# A minibinder against a biotin/lipoyl-containing protein

The target, a Bacillaceae biotin/lipoyl-containing protein or one domain of it: VSTLDTATFLYGMRLGEEIEVEIEKGKTLIVKLVSIGQPLADGTRVVYFELNGQSREVIIKDENIKSSVVSKVKADPKNKEQIGATMPGTVIRVVVEKGDQVKQGDHLIITEAMKMETTVQAPFSGTIKDIYVKDGEAISTGDLLIEITK

The starting 63-residue minibinder: SRERRRRRLIEIIEKLGEKILGRGEEGRIILAAIAVAIIEEEDDEEVAEEAKEYLLEYLRRAQ

A model of the two together, with the target as the first chain:
């Protein structure tokens, strides 16, 4: 019998819940759900979990989500004006707008990964040229987030 | 053996599904993510691909 409350039963595993699956005689896989990112319009979500204490993240396409989405472009590592994600996660809040002036170290985006908030900071001073993500959006390592013009 | 490795992955998928799929729509997403992570640790590409095909059919039947 599950120890989950009704809301958790309707919407899946409780965050932080560990389940044990015996995969072979004497071998148990321990799975812990850490976080599920919000769905993107293209039907993808990022799932963060642990397998036997090792953190894992997987991007899953949920074909039941029906909307149109511009495909995510990866930041060009040769273009220093393009700011890319350093880890998978979910955008909590974009704190700048197109046209804003920023200084090196200013916060641009607050993200969540593995139940921790992190920030994306401006690597140099400049003007926000374009913003490619929005609040609640799932991101993967290397995704283009913001472009800043010196 | 290759056949034993394939059967093991299939059994893992089924056991995970029994514990996860009854947990609403997110259960399918959670199962898919965990299973993919496990399958991708398999170094025999043919076994891994066959396991992914099984996972997709398993998820389809569970809708």
């Amino acid at each position: 019998v599950s120890t989950l409350d009704t809301a958790t039963f309707l919407y899946g595993m409780r965050l932080g819940e560990e389940i044990e699956v015996e995969i072979e005689k004497g071998k148990t896989l321990i799975v812990k759900l850490v976080s599920i990112g919000q769905p993107l319009a293209d039907g993808t979500r990022v799932v963060y979990f642990e397998l036997n204490g090792q953190s894992r993240e997987v991007i899953i396409k949920d074909e039941n989500i029906k909307s149109s989405v511009v495909s995510k472009v990866k930041a060009d590592p040769k273009n220093k004006e393009q700011i890319g994600a350093t880890m998978p996660g979910t955008v909590i809040r974009v704190v700048v707008e197109k046209g804003d002036q920023v200084k090196q170290g200013d916060h641009l985006i607050i993200t969540e990964a593995m139940k921790m908030e992190t920030t994306v900071q401006a690597p140099f001073s400049g003007t926000i040229k374009d913003i490619y993500v929005k609040d609640g959006e799932a991101i993967s390592t290397g995704d283009l987030l913001i472009e800043i013009t010196k | 053996s290759r056949e034993r490795r394939r059967r093991r992955l299939i059994e893992i998928i089924e056991k995970l599904g029994e514990k996860i799929l009854g947990r609403g729509e997110e259960g399918r997403i959670i199962l898919a993510a965990i299973a993919v992570a496990i399958i991708e640790e398999e170094d025999d590409e043919e076994v891994a691909e066959e396991a992914k095909e099984y996972l997709l059919e398993y998820l389809r039947r569970a809708q």

## The site

The binder's first helix lay along the target strand from Ile19 to Glu24, and the following loop reached target Gly12, Met13 and Glu17. Its second helix covered a hydrophobic sheet, including target Val31, Ile36, Val47, Phe49, Val58 and Ile60, bordered by target Arg45 and Arg56.

All structures and outcomes were computed, not measured. Each variant was made from, and compared with, the best design so far, called the working design.

## The first two helices

The K15F/R23E/E26K variant was predicted to bind worse. Binder Lys15 had hydrogen-bonded to the backbone of target Glu22, while binder Arg23 and Glu26 had formed salt bridges with target Glu17 and Arg45. The variant could not be placed reliably. Reversing both charges may have turned attraction into repulsion, although no substitution was isolated.

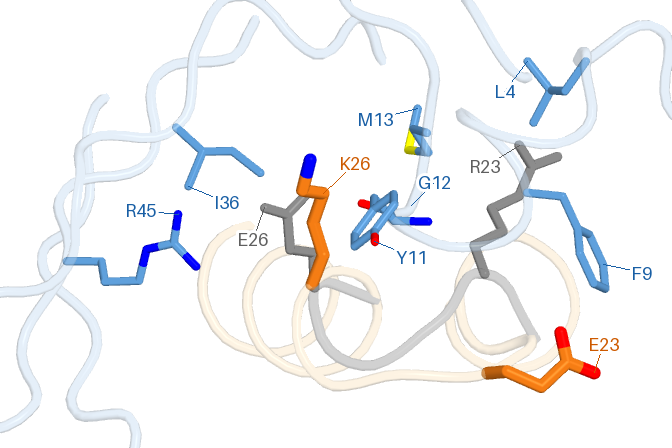
R23E/E26K overlaid on the earlier pose near target Tyr11, Met13 and Arg45, with old side chains gray, new ones orange and target residues blue. Each close-up shows one of several predicted models, with close polar atoms joined by dashes; the description keeps to bonds found in a majority of the models.

The computed effect of V36I/E41D on binding was favorable, and both substitutions entered the working design. In the second helix, the larger Ile36 still rested against target Val58. The shorter Asp41 kept the salt bridge to target Arg56 but no longer lay against its side chain. These modest differences did not clearly explain the gain.

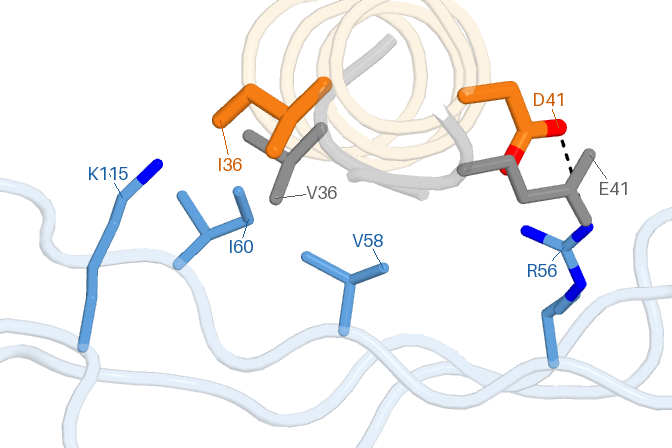
V36I/E41D with target Arg56, Val58 and Ile60.

With E11R/I30L, interaction with the target was expected to be favored, and both were kept. Binder position 11 made no lasting contact before or after. Leu30 retained target Met13 and Leu33 but exchanged target Ile36 for Phe49 as the binder shifted. Leucine's branching may suit this hydrophobic patch better, though the charge change could also have contributed.

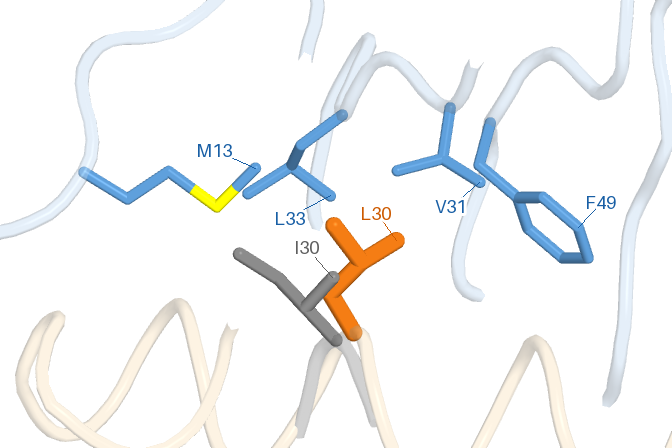
I30L with target Met13, Val31, Leu33 and Phe49, the old binder overlaid on the new pose.

The R7K/A33K variant was predicted to bind far worse, and no dependable pose emerged. Binder Arg7 had made no persistent contact, whereas Ala33 had sat against target Val47 and Phe49. The likelier cause was lysine at 33, a long, charged side chain in a close, nonpolar space.

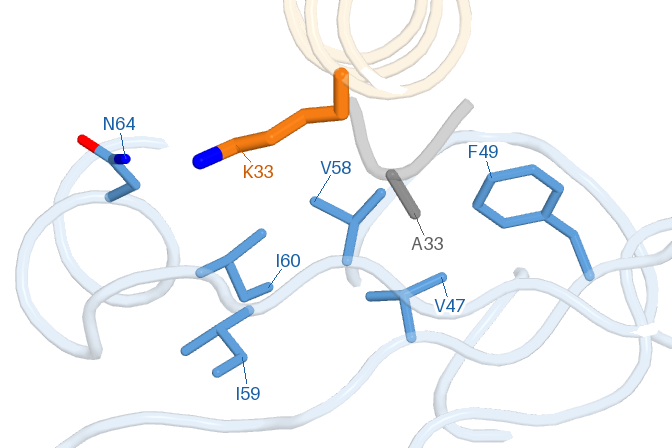
A33K with target Val47, Phe49, Val58 and Ile60.

## The connecting loop

The modelled effect of R23M/L59N on binding was unfavorable. Binder Met23 preserved arginine's contacts with target Met13 and Ile19, but lost Gly12 and the salt bridge to Glu17. In the third helix, Leu59 had touched target Ile65, whereas Asn59 only grazed target Asn64. The pose shifted, and either loss could have mattered.

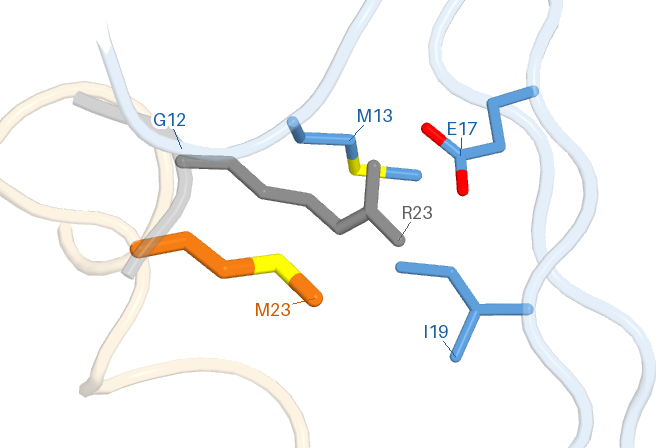
R23M with target Gly12, Met13, Glu17 and Ile19.

With R23T alone, binding was expected to be disfavored. The short threonine merely brushed target Tyr11 and Gly12, losing Met13, Ile19 and Glu17, and the binder moved. Arginine apparently served twice here, with its stem covering nonpolar surface and its tip pairing with a carboxylate.

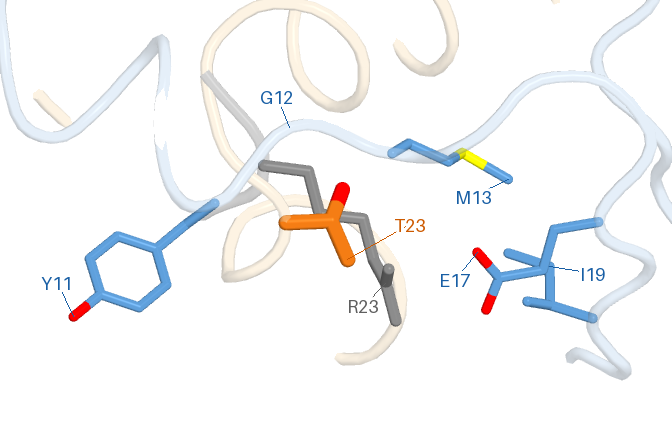
R23T with target Tyr11, Gly12, Met13, Glu17 and Ile19.

## The central sheet and outlying positions

The I29Y variant was predicted to bind better and became the working design. Binder Ile29 had contacted target Ile36, Val47 and Ile60. In an adjusted pose, tyrosine kept these, reached target Arg45 and Ile65, and hydrogen-bonded to Asp62. A ring tipped with a hydroxyl seemed well matched to a hydrophobic surface with a polar rim.

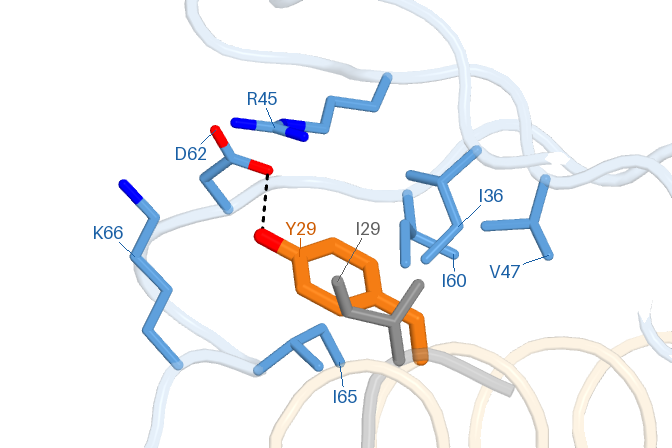
I29Y with target Ile36, Arg45, Val47, Ile60, Asp62 and Ile65.

The computed effect of E26L/I34T/L56E on binding was favorable, and all three were carried forward. Binder Glu26 had lain against target Tyr11, Leu33 and Ile36; leucine instead nestled among target Met13, Leu33, Ile92, Asp135 and Gly136. Neighboring binder Glu25 gained a salt bridge to target Lys134. Binder Thr34 kept target Val31 but gave up Phe49, and binder position 56 largely withdrew from target Asn64. The new contacts around Leu26 offered a plausible, though unisolated, explanation.

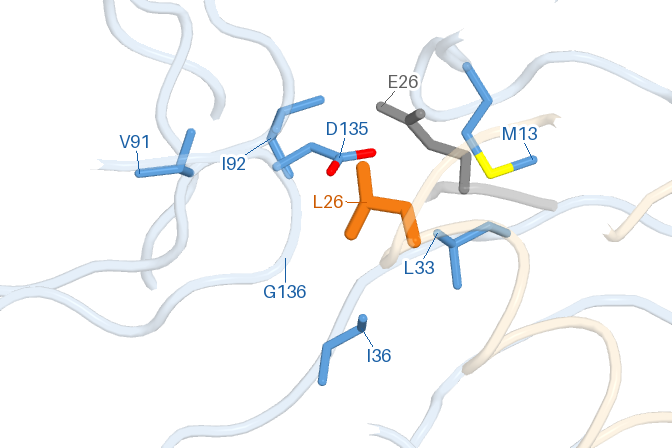
E26L with target Met13, Leu33, Ile92, Asp135 and Gly136.

With R4Y/K52R, binding was expected to be essentially unaffected, and the working design stood. Neither binder position, in the first and third helices, engaged the target consistently with either side chain.

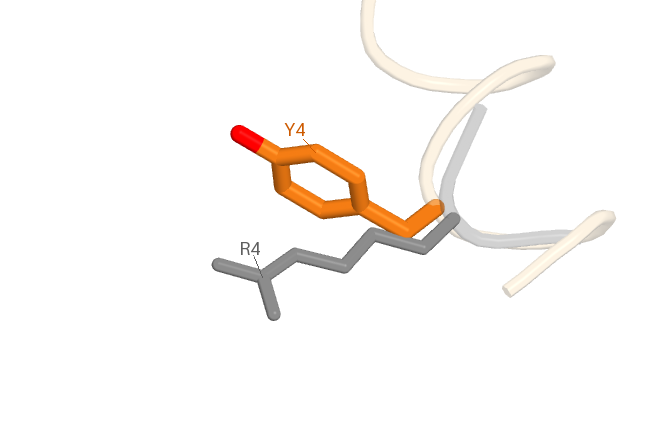
R4Y, with no target residue near enough to be drawn.

The R23N/Y29E variant was predicted to bind far worse. Binder Asn23 held none of arginine's contacts, and Glu29 kept only target Ile60. The binder shifted, and its Glu25 lost target Ser67 and Lys134. Besides lacking the ring, glutamate may have been unwelcome near target Asp62, but the two substitutions could not be separated.

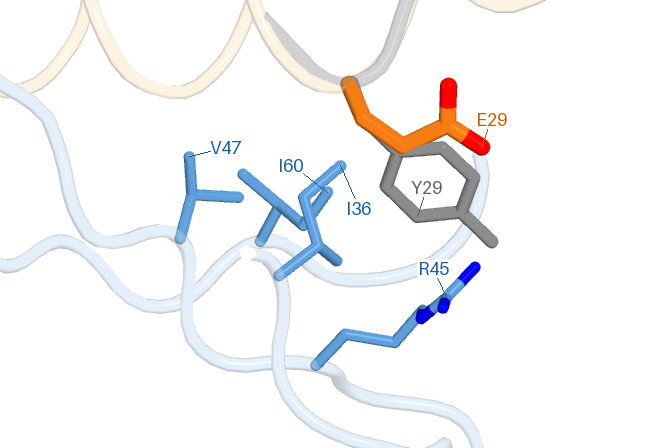
Y29E with target Ile36, Arg45, Val47 and Ile60, the old binder overlaid on the new pose.

The modelled effect of Y29R on binding was strongly unfavorable. Arginine formed salt bridges with target Asp62 and Glu63, but approached the like-charged target Arg45 and lost Val47 and Ile65. Binder Glu25 again lost its Ser67 and Lys134 partners. New salt bridges evidently did not compensate for removing a neutral ring from this surface.

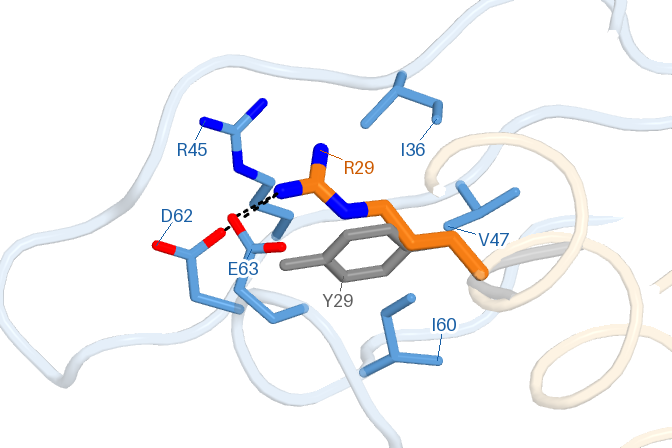
Y29R with target Arg45, Val47, Ile60, Asp62 and Glu63, the old binder overlaid on the new pose.

## Along the helical faces

With I20L/E45P, binding was expected to stay about the same, and neither substitution was kept. At the end of the first helix, Leu20 retained target Ile19 but lost Val21, while binder position 45 remained out of steady contact. A similarly sized aliphatic residue thus seemed acceptable at 20.

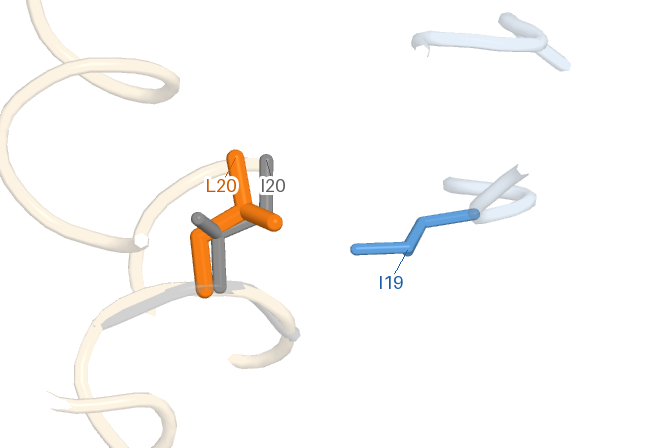
I20L with target Ile19, the old binder overlaid on the new pose.

The A37Q variant was predicted to bind worse. Binder Ala37 had only skimmed target Phe49, Arg56 and Val58, whereas glutamine pressed against Phe49, Leu51 and Arg56. Farther along the helix, binder Glu25 lost its salt bridge to target Lys134. The extra bulk may have disturbed the helix's seating, or placed an amide in unsuitably nonpolar surroundings.

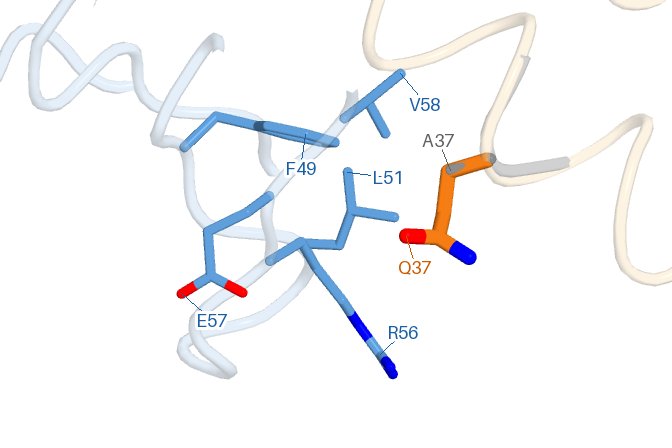
A37Q with target Phe49, Leu51, Arg56 and Val58.

The computed effect of L26Q/A33L on binding was strongly unfavorable, and the complex could not be modelled with confidence. Binder Leu26 had occupied the patch around target Met13 and Ile92, and Ala33 had fitted against target Val47, Phe49 and Val58. Added polarity at the first position, crowding at the second, or both could have been responsible.

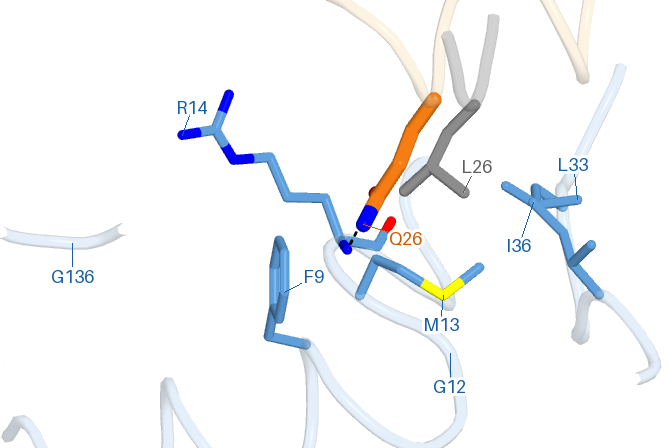
L26Q with target Met13, Leu33, Ile36 and Gly136.

With I12N/E56V, binding was expected to be about unchanged, so the working design remained. Binder Asn12 kept isoleucine's contact with target Ile23 and added a hydrogen bond to its backbone. Binder Val56 met target Asn64 more fully than glutamate had. These extra peripheral contacts brought no evident net benefit.

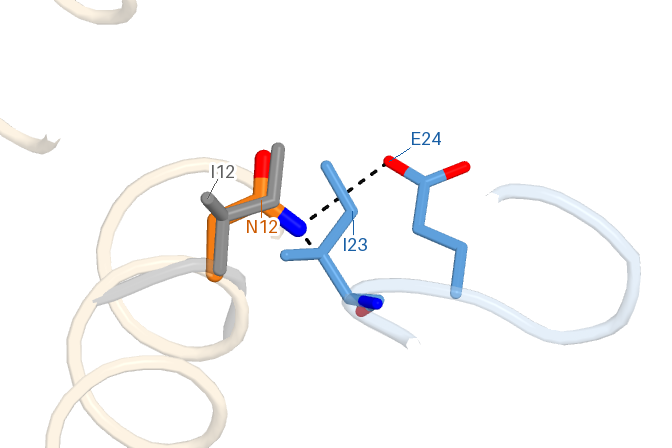
I12N with target Ile23 and Glu24.

## The helix ends flanking the loop

The I20W/R28A variant was predicted to bind far worse. Binder Trp20 kept target Val21 but traded Ile19 for Val31. Binder Ala28 still touched target Ile65, without arginine's hydrogen bond to its backbone. The pose shifted and binder Arg23 lost target Glu17, suggesting that the large ring, the missing hydrogen bond or both had unsettled the loop.

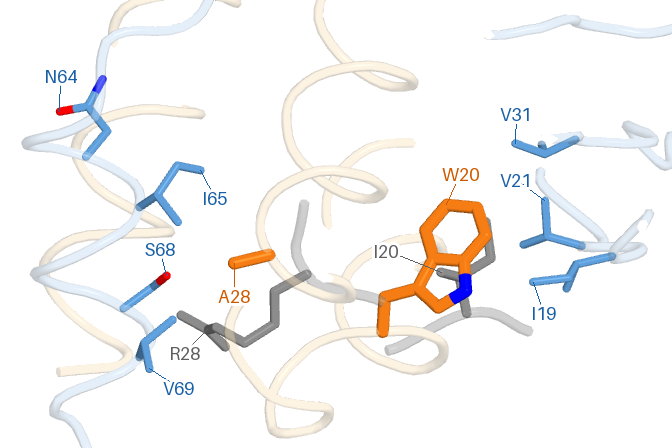
I20W/R28A with target Ile19, Val21, Val31 and Ile65.

The modelled effect of G22V/E25Y/A33Y on binding was strongly unfavorable. Binder Val22 lost glycine's faint contact with target Tyr11. Binder Tyr25 only brushed target Asn64, abandoning Ser67, Lys134 and Asp135, and binder Tyr33 kept target Phe49 and Val58 but lost Val47. The binder shifted, drawing its Leu26 away from target Ile92. A stiffer loop, lost polar bonds and crowding were all plausible causes.

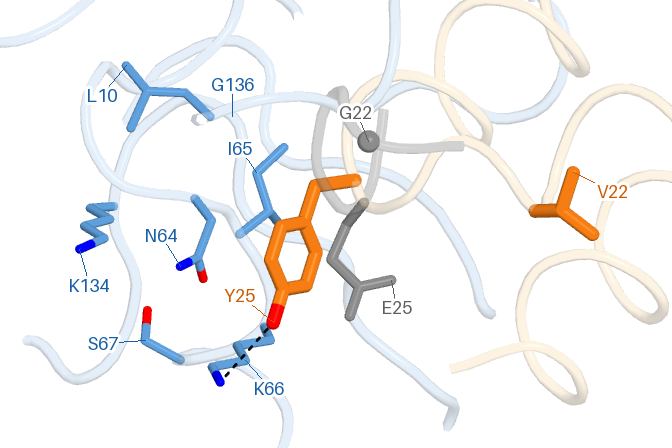
G22V/E25Y with target Asn64, Ser67 and Lys134.

With I20Y/E25S/R28F, binding was expected to be strongly disfavored. Binder Tyr20 added target Met13 to isoleucine's contacts, while binder Arg23 lost Met13 and Ile19, perhaps displaced by the ring. Binder Ser25 hydrogen-bonded to target Asp135 but lost Ser67 and Lys134, and binder Phe28 no longer held target Ile65. The individual contributions remained unresolved.

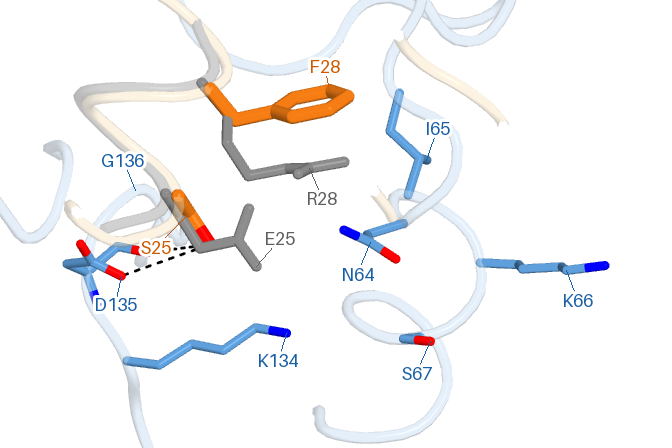
E25S/R28F with target Ile65, Ser67, Lys134 and Asp135.

## The complete interface

The best design carried E11R/E26L/I29Y/I30L/I34T/V36I/E41D/L56E. It had a confidently modelled interface and was predicted to bind far better than the starting design.

Its sequence: SRERRRRRLIRIIEKLGEKILGRGELGRYLLAATAIAIIEDEDDEEVAEEAKEYLEEYLRRAQ

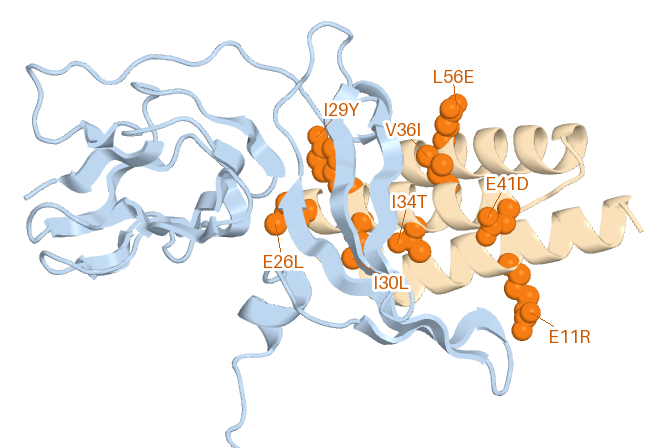
The final complex, with the target pale blue, the binder pale orange and side chains that differ from the start as orange spheres.

The predictions favored a second helix fitted closely to the target's hydrophobic sheet. Single substitutions gave the clearest preferences: tyrosine at binder position 29, spanning the sheet to target Asp62; arginine at 23, bridging target Met13, Ile19 and Glu17; and alanine over glutamine at 37. Combined substitutions suggested leucine at 26 and 30, alanine at 33 and a medium-sized aliphatic residue at 20. They also supported keeping binder Glu25 for target Ser67 and Lys134, and binder Arg28 for the backbone of target Ile65.

The models argued against charge at binder position 29, shorter side chains at 23 and, less directly, bulk at 33 or aromatic rings at 20. Additional contacts were not enough in themselves: a side chain appeared most useful when it matched the local surface and left the binder's other anchors in place.